Mutating an antibody against a KaiB domain, residue by residue

The target was a KaiB domain-containing protein, and the sequence used may represent just one domain of it. Its binding site spanned a helix, a neighbouring strand and nearby loops, with a hydrophobic patch bordered by charged side chains.

The target sequence was: MWELRLYVAGPTPKCLRAFSNLKKICESHLACGYRIEIVDLLENPQLARADQIIAIPTLVRKLPAPMRKIIGDLSNTERVLVGLDVRPVE

The binder was an antibody Fv with a heavy chain (HC) and a light chain (LC), starting as: VH: QVQLVQSGAEVKKPGASVKVSCKASGYTFTTYYLNWMRQAPGQGLEWMGWINASNGDTTYADKFQGRVTFTLDTSISTAYMELSRLRSDDTAVYYCARSGKFVPLVSYYWGQGTLVTVSS VL: DVVMTQSPLSLPVTLGQPASISCRSSQSVLHEDDYDAFHWYLQKPGQSPQLLIYLDVVLASGVPDRFSGSGSGTDFTLKISRVEAEDVGVYYCMQSFQDPLTFGQGTKLEIK

Predicted complex (target, then binder):
């Protein structure tokens, strides 16, 4: 089970693109199961400091351990897969 | 901590008007949309429209256009829905709900509901 | 108006078993930025509706991970991997793609 958080700051084009790209990557490469949570820093600004988020959007892999972070709109699928430590099937 | 507290149940006669209040707490009132929905007894949910608490802009579902008015009193963080020329089929539980910021039209937090009964 | 059609309308389930609810929209609710403006709510007996899932796949805060959403465009599915007693209530799909915002008819989930 993959546990993923996407930190955003409102519905900017970059944050919406990050969500769309994340969903595509999860459907294509994490078919074994995933959970996506969105944390909107406009609604919960205290979480930027608490969760050490310095840029938006930021994707955080909570599970599997260890935690990993990827900054940006997630438009480069290969870079995202490397950053998530997703191993190719076979 | 986000809380929406609505006014109490009302009984009205056909032709009257009703005004439901929705008092918000736990967040900055003027930075979100509020949706209004209703639910007739034993039935599903029906969207009535929204109000933008930042500027008072409204959208009403066509079915209610001309009969419903959404207003605000930002000094007490309260929204109002007034429905006029009531009919028996307006009997329903009426809900206010606060949007999120990332998906502004999705209702994240709901009031407890206000039963309005319209009977002759 | 976008018509949201749920199936089944009544869903008796045995505790601990999986459950699945379908919702079909009369037109695509896929936004031009490639996300589905599609959401699920649960209304437990005697309570206000609560958001379960938004944007088809995103769990609302506090929603357990036995709930999941899938689908795109016009066909969407809510799944509960293991039904618990607290899951009883009426499930509604909803689209926010265009005005008026519309809900499905509801699916009543109950323990048999």
């Amino acid at each position: 089970m993959w546990e993923l958080r996407l930190y955003v700051a409102g519905p900017t084009p970059k944050c919406l693109r990050a969500f769309s790209n994340l969903k595509k990557i999860c459907e294509s490469h994490l078919a074994c199961g995933y959970r996506i949570e969105i944390v909107d820093l406009l609604e919960n600004p205290q979480l930027a400091r608490a969760d050490q988020i310095i840029a938006i959007p930021t994707l955080v892999r909570k599970l599997p351990a260890p935690m990993r972070k990827i900054i940006g709109d997630l438009s480069n699928t290969e870079r995202v897969l490397v950053g998530l430590d997703v191993r190719p099937v076979e | 901590q986000v809380q929406l507290v609505q006014s109490g149940a009302e009984v009205k006669k056909p032709g009257a008007s009703v005004k439901v209040s929705c008092k918000a707490s736990g967040y900055t009132f003027t930075t979100y949309y509020l949706n209004w929905m209703r639910q007739a007894p034993g039935q599903g949910l029906e969207w009535m429209g929204w109000i933008n608490a930042s500027n008072g802009d409204t959208t009403y579902a066509d079915k209610f256009q001309g009969r419903v008015t959404f207003t605000l009193d930002t000094s007490i963080s309260t929204a109002y829905m007034e429905l006029s020329r009531l009919r028996s089929d307006d009997t329903a539980v009426y809900y206010c709900a606060r949007s999120g910021k990332f998906v502004p039209l999705v209702s994240y937090y709901w009031g407890q509901g206000t039963l309005v009964t319209v009977s002759s | 108006d976008v018509v949201m059609t749920q199936s089944p309308l009544s869903l008796p389930v045995t505790l601990g078993q999986p459950a699945s609810i379908s919702c079909r929209s009369s037109q695509s609710v896929l936004h031009e930025d490639d996300y589905d403006a599609f959401h699920w709510y649960l209304q437990k007996p005697g309570q206000s509706p609560q958001l379960l899932i938004y944007l088809d796949v995103v769990l609302a805060s506090g929603v357990p991970d036995r709930f999941s959403g899938s689908g795109s465009g016009t066909d969407f599915t809510l799944k509960i991997s293991r039904v618990e007693a607290e899951d009883v209530g009426v499930y509604y799909c909803m689209q926010s793609f265009q005005d008026p915002l519309t809900f499905g008819q509801g699916t009543k989930l109950e323990i048999k």

Residues are numbered sequentially along each chain, without an antibody numbering scheme. All structures and binding outcomes here are model predictions, and experiments might show something different.

In the starting model, HC Phe102 lay against target Val8, Gly10, Pro11, Cys15, Leu16, Phe19 and Ile38. The LC's first and second binding loops, CDR-L1 and CDR-L2, gathered around target Phe19, while salt bridges reached target Lys23, Lys24, Arg35 and Glu43. Each variant was compared with the parent sequence, meaning the best design up to that point.

HC Lys101→Leu, in CDR-H3, was about as likely to bind as the parent sequence, by the model. The lysine had rested against target Leu42, and the leucine touched Glu43 as well. Leucine is a natural partner for another leucine, but the long hydrocarbon stem of lysine may already have served the purpose. The mutation was not kept.

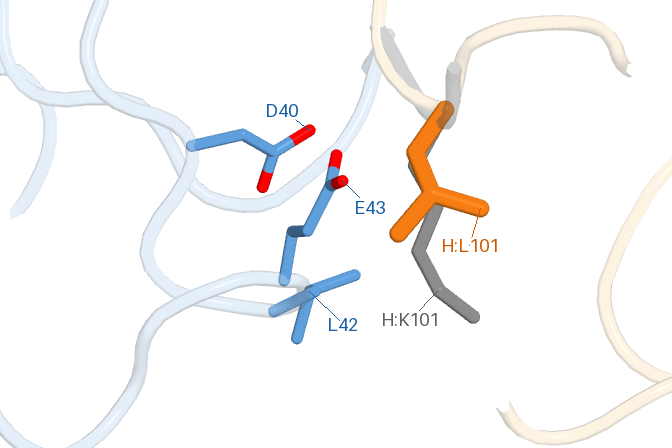
HC Lys101→Leu is shown near target Asp40, Leu42 and Glu43, with the old side chain in gray, the new one in orange and the target's residues in blue. Throughout, dashed lines are the polar contacts of just the one model drawn; some don't hold up in repeat predictions, and the text doesn't count them.

LC Leu55→Trp, in CDR-L2, underperformed badly in silico. The leucine had sat against target Phe19, whereas the tryptophan variant could not be placed on the target with confidence. There were therefore no reliable new contacts to inspect, though a plausible inference is that the bulky indole ring did not fit. Leucine stayed.

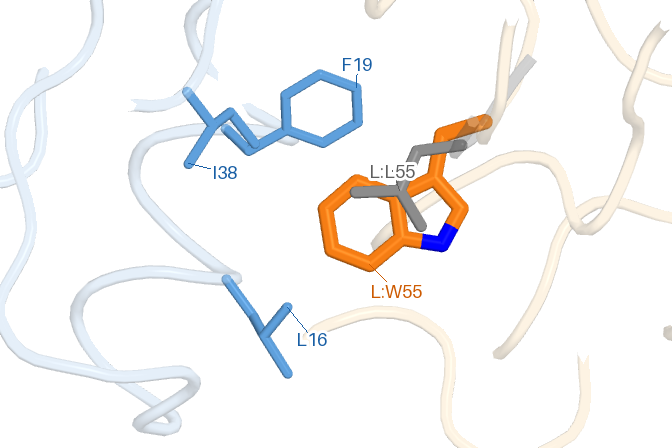
LC Leu55→Trp is shown with target Leu16, Phe19 and Ile38.

LC Asp34→Leu, in CDR-L1, was expected to be a stronger binder. The aspartate had touched target Lys24 and formed a salt bridge with it. Leucine gave that up and settled against Arg17 and Ser20 on the target helix, preserving a backbone hydrogen bond to Ser20. Exposed salt bridges often contribute little because water competes for the charges, so nonpolar contact along the helix may have been worth more. This variant became the parent sequence.

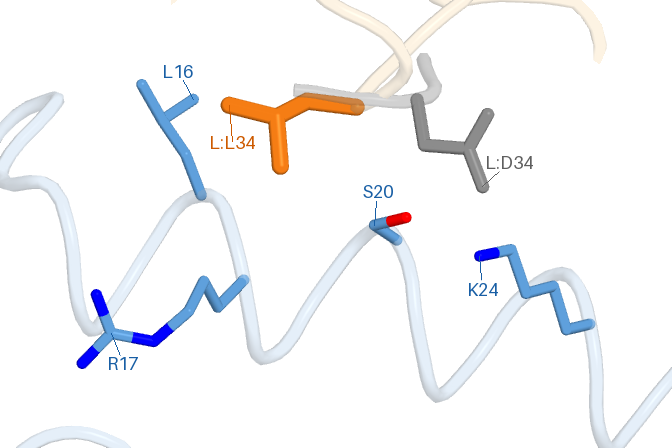
LC Asp34→Leu appears beside target Leu16, Arg17, Ser20 and Lys24.

On that background, HC Lys101→Ile left predicted binding essentially unchanged. In this parent's model the lysine contacted target Leu42 and Glu43, and isoleucine did the same. Removing a positive charge beside a glutamate carried no evident cost, which suggested that the charge was doing little. The parent sequence kept its lysine.

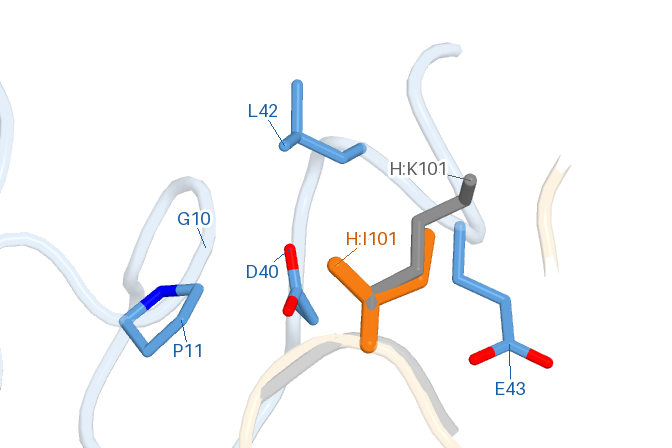
HC Lys101→Ile is drawn with target Gly10, Pro11, Asp40, Leu42 and Glu43.

LC Leu59→His, in CDR-L2, outperformed the parent sequence in silico. Like leucine, histidine leaned on target Arg35 and made a backbone-to-backbone hydrogen bond with target Ile36, so its own contacts did not explain the gain. Elsewhere, the framework residue LC Asp65 recovered a salt bridge to Arg35 that had been present in the starting model. A more polar neighbour may have suited that charged pair, although the link is uncertain. LC His59 was carried forward alongside LC Leu34.

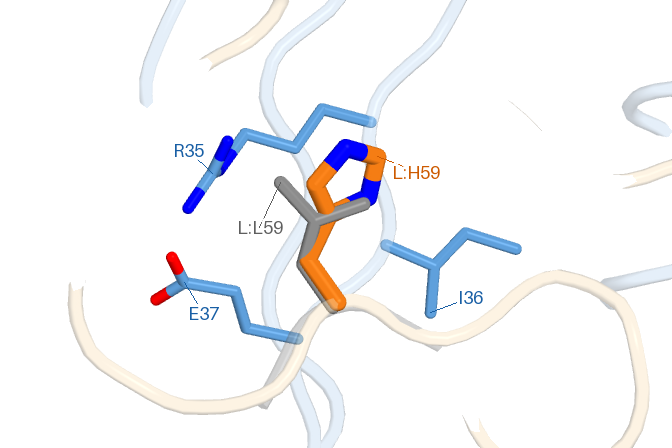
LC Leu59→His is shown next to target Arg35, Ile36 and Glu37.

With LC Val57→Tyr, the antibody was far less likely to bind, by the model. Valine had contacted target Phe19 and Lys23. Tyrosine kept those partners, reached target Tyr34 and Ile36, and hydrogen-bonded to the Lys23 backbone. A close approach between the negative charges of LC Asp56 and target Glu27 also disappeared. These changes looked helpful and did not account for the result. Perhaps fitting the large ring strained CDR-L2. The mutation was dropped, a reminder that extra contacts need not improve a design.

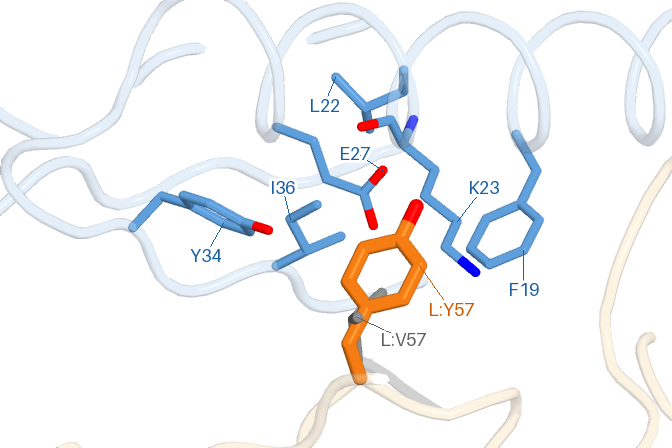
LC Val57→Tyr appears among target Phe19, Leu22, Lys23, Glu27, Tyr34 and Ile36.

LC Tyr35→Leu, in CDR-L1, was expected to be a much weaker binder. Both side chains touched target Leu16 and Phe19, and the variant even gained a backbone hydrogen bond between LC Gly71 and target Lys23. The broad, flat tyrosine ring probably covered this hydrophobic surface in a way the smaller leucine could not. Tyrosine was retained.

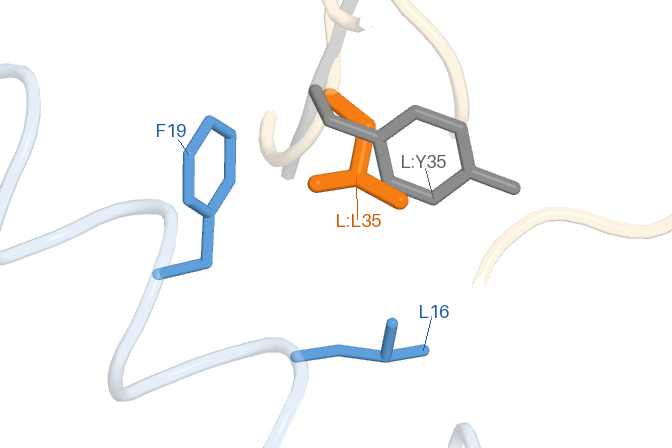
LC Tyr35→Leu is shown with target Leu16 and Phe19.

HC Tyr32→Phe, in CDR-H1, performed on a par with the parent sequence in silico. Either ring rested against target Glu43. Since the mutation removed only the hydroxyl group, that group appeared to add little here. The change was not adopted.

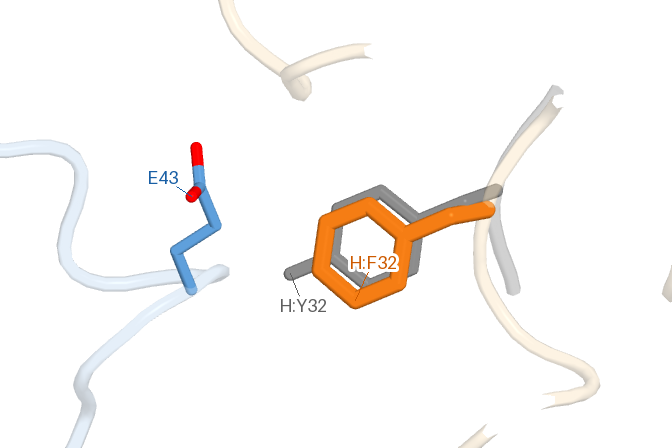
HC Tyr32→Phe is drawn beside target Glu43.

LC Val58→Phe made binding far less likely, by the model. This CDR-L2 valine had nestled between Phe19 on the target helix and Ile36, Glu37 and Ile38 on the strand. With phenylalanine, the model found no dependable arrangement of the complex. A space suited to a compact, branched side chain may simply have been too small for a phenyl ring, and valine remained.

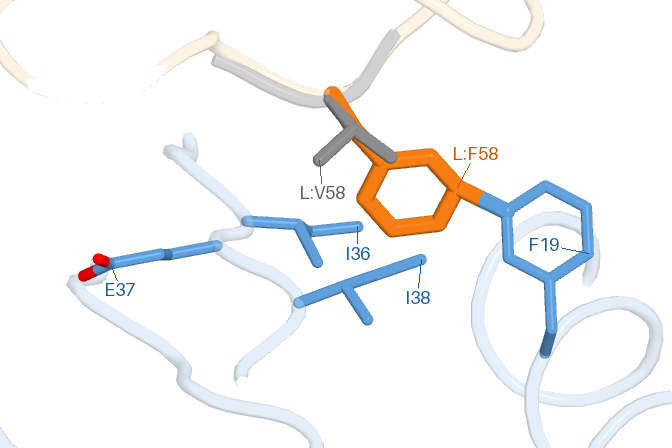
LC Val58→Phe appears with target Phe19, Ile36, Glu37 and Ile38.

HC Lys101→Leu came up again, now alongside LC Leu34 and His59, and was expected to bind about as well as the parent sequence. As before, leucine added target Glu43 to the lysine's contact with Leu42. The backbone hydrogen bond between LC Gly71 and target Lys23 also appeared, without apparent benefit. The changed LC had not made this mutation useful, and it was left out.

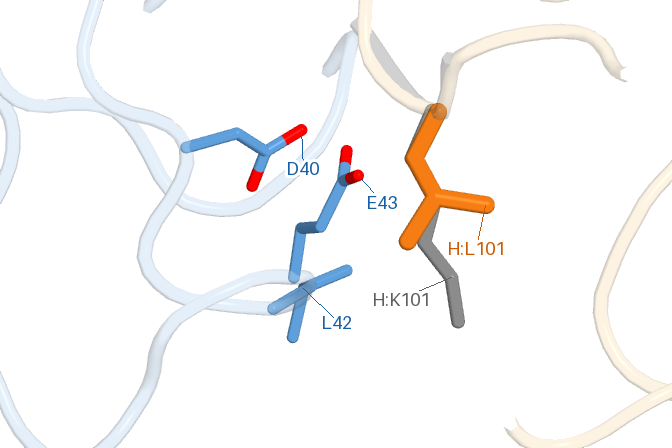
HC Lys101→Leu is shown beside target Asp40, Leu42 and Glu43.

LC Tyr35→Ile underperformed by a wide margin in silico. Isoleucine maintained the tyrosine's contacts with target Leu16 and Phe19, and LC Gly71 again picked up its backbone hydrogen bond to target Lys23. Taken with the leucine result, this suggested that hydrophobicity alone was insufficient, and that the tyrosine's size, shape or hydroxyl mattered. The parent sequence stood.

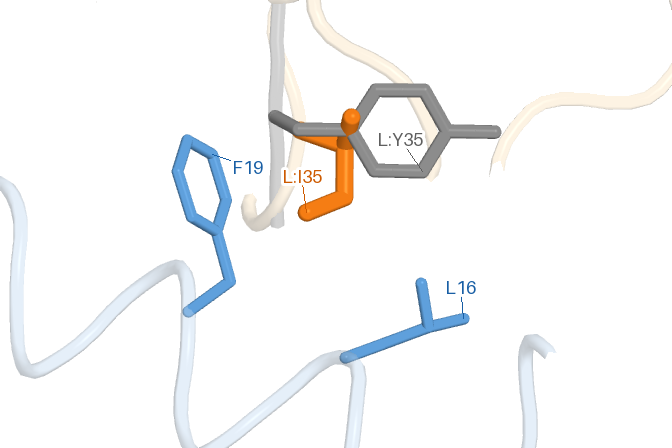
LC Tyr35→Ile is drawn next to target Leu16 and Phe19.

HC Tyr32→His was neither clearly more nor less likely to bind, by the model. Histidine lay against target Glu43 as tyrosine had and added a hydrogen bond to it, while HC Lys101 gained a backbone hydrogen bond to the same glutamate. Such bonds may merely have replaced ones otherwise made with water. The mutation was not carried forward.

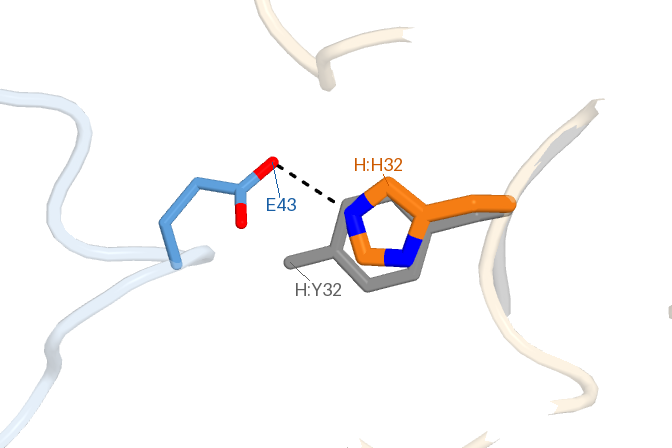
HC Tyr32→His is shown with target Glu43.

LC Tyr35→Arg was expected to give a weaker binder. Arginine still touched target Leu16 and Phe19, but neighbouring LC Leu34 lost its backbone hydrogen bond to target Ser20, while HC Lys101 gained one to target Glu43. The setback was smaller than with leucine or isoleucine. Arginine's length and flat guanidinium group may have partly imitated the ring, though a charge is a poor match for a hydrophobic patch. Tyrosine stayed in place.

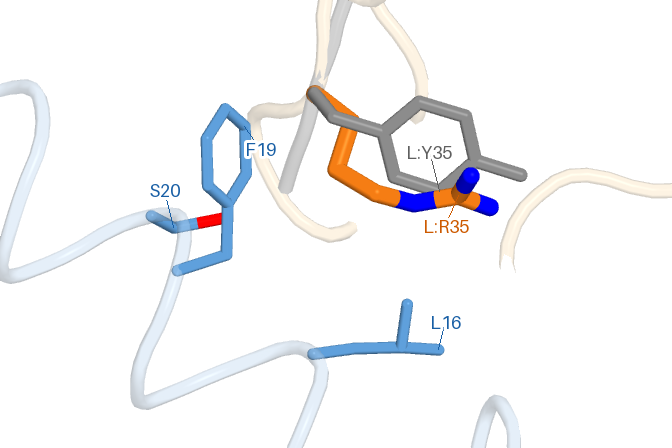
LC Tyr35→Arg appears beside target Leu16, Phe19 and Ser20.

HC Lys101→Arg roughly matched the parent sequence in silico and was not kept. Arginine preserved the positive charge and the contact with target Leu42. With basic and aliphatic residues faring alike, this position seemed to need at most some hydrocarbon surface to lay against the target.

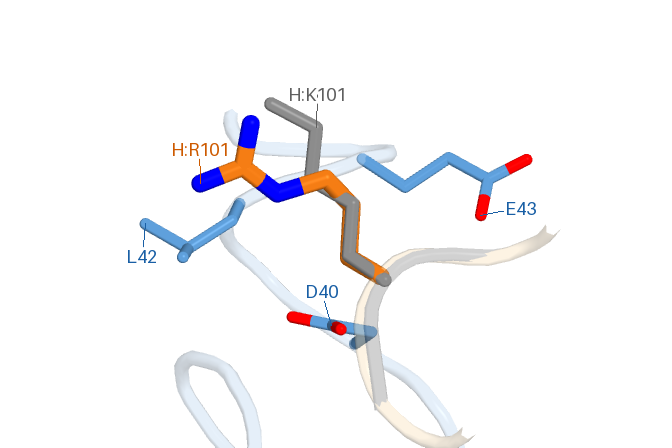
HC Lys101→Arg is drawn with target Asp40, Leu42 and Glu43.

LC Phe97→Leu, in CDR-L3, made no appreciable difference to predicted binding. Neither side chain was in consistent contact with the target, which probably explained the indifference. Phenylalanine was retained.

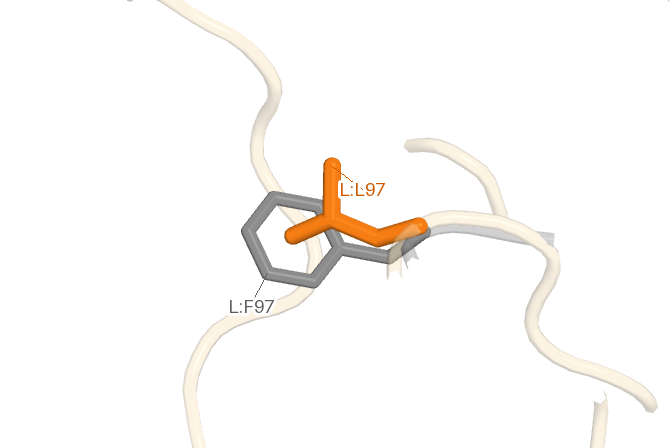
LC Phe97→Leu is shown with no target residue close enough to be drawn.

The best design overall combined LC Asp34→Leu with LC Leu59→His. Its interface was predicted with confidence, and it far outperformed the starting antibody in silico.

Its sequence was: VH: QVQLVQSGAEVKKPGASVKVSCKASGYTFTTYYLNWMRQAPGQGLEWMGWINASNGDTTYADKFQGRVTFTLDTSISTAYMELSRLRSDDTAVYYCARSGKFVPLVSYYWGQGTLVTVSS VL: DVVMTQSPLSLPVTLGQPASISCRSSQSVLHEDLYDAFHWYLQKPGQSPQLLIYLDVVHASGVPDRFSGSGSGTDFTLKISRVEAEDVGVYYCMQSFQDPLTFGQGTKLEIK

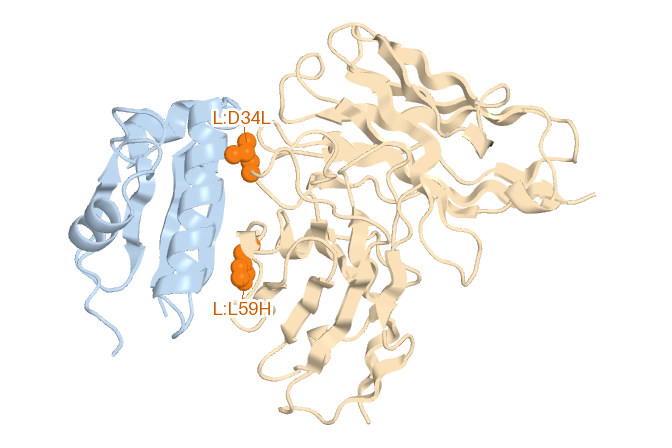
The whole final complex is shown with the target in pale blue, the binder in pale orange and the side chains of LC Leu34 and His59 as orange spheres.

For this target, the predictions favored a close fit over the hydrophobic patch formed by Leu16, Phe19, Ile36 and Ile38. That meant tyrosine at LC position 35, leucine at LC 55 and compact valines at LC 57 and 58. HC Phe102 also spread across the patch, although its importance was inferred from contacts alone because it was never mutated. The same caveat applied to the salt bridges from LC Asp36 and Asp56 to target Lys23, LC Asp65 to target Arg35, and HC Arg98 to target Glu43.

The predicted gains lay at the patch's border, where the model preferred nonpolar leucine to aspartate at LC 34, against target Arg17 and Ser20, and polar histidine to leucine at LC 59, beside target Arg35 with the backbone bond to Ile36 intact. HC 32 accepted each ring tried, HC 101 accepted basic or aliphatic side chains, and LC 97 tolerated leucine, all without benefit. The changes to avoid, by the model, were putting large aromatics at LC 55, 57 or 58 and trading LC Tyr35 for an aliphatic or positively charged residue.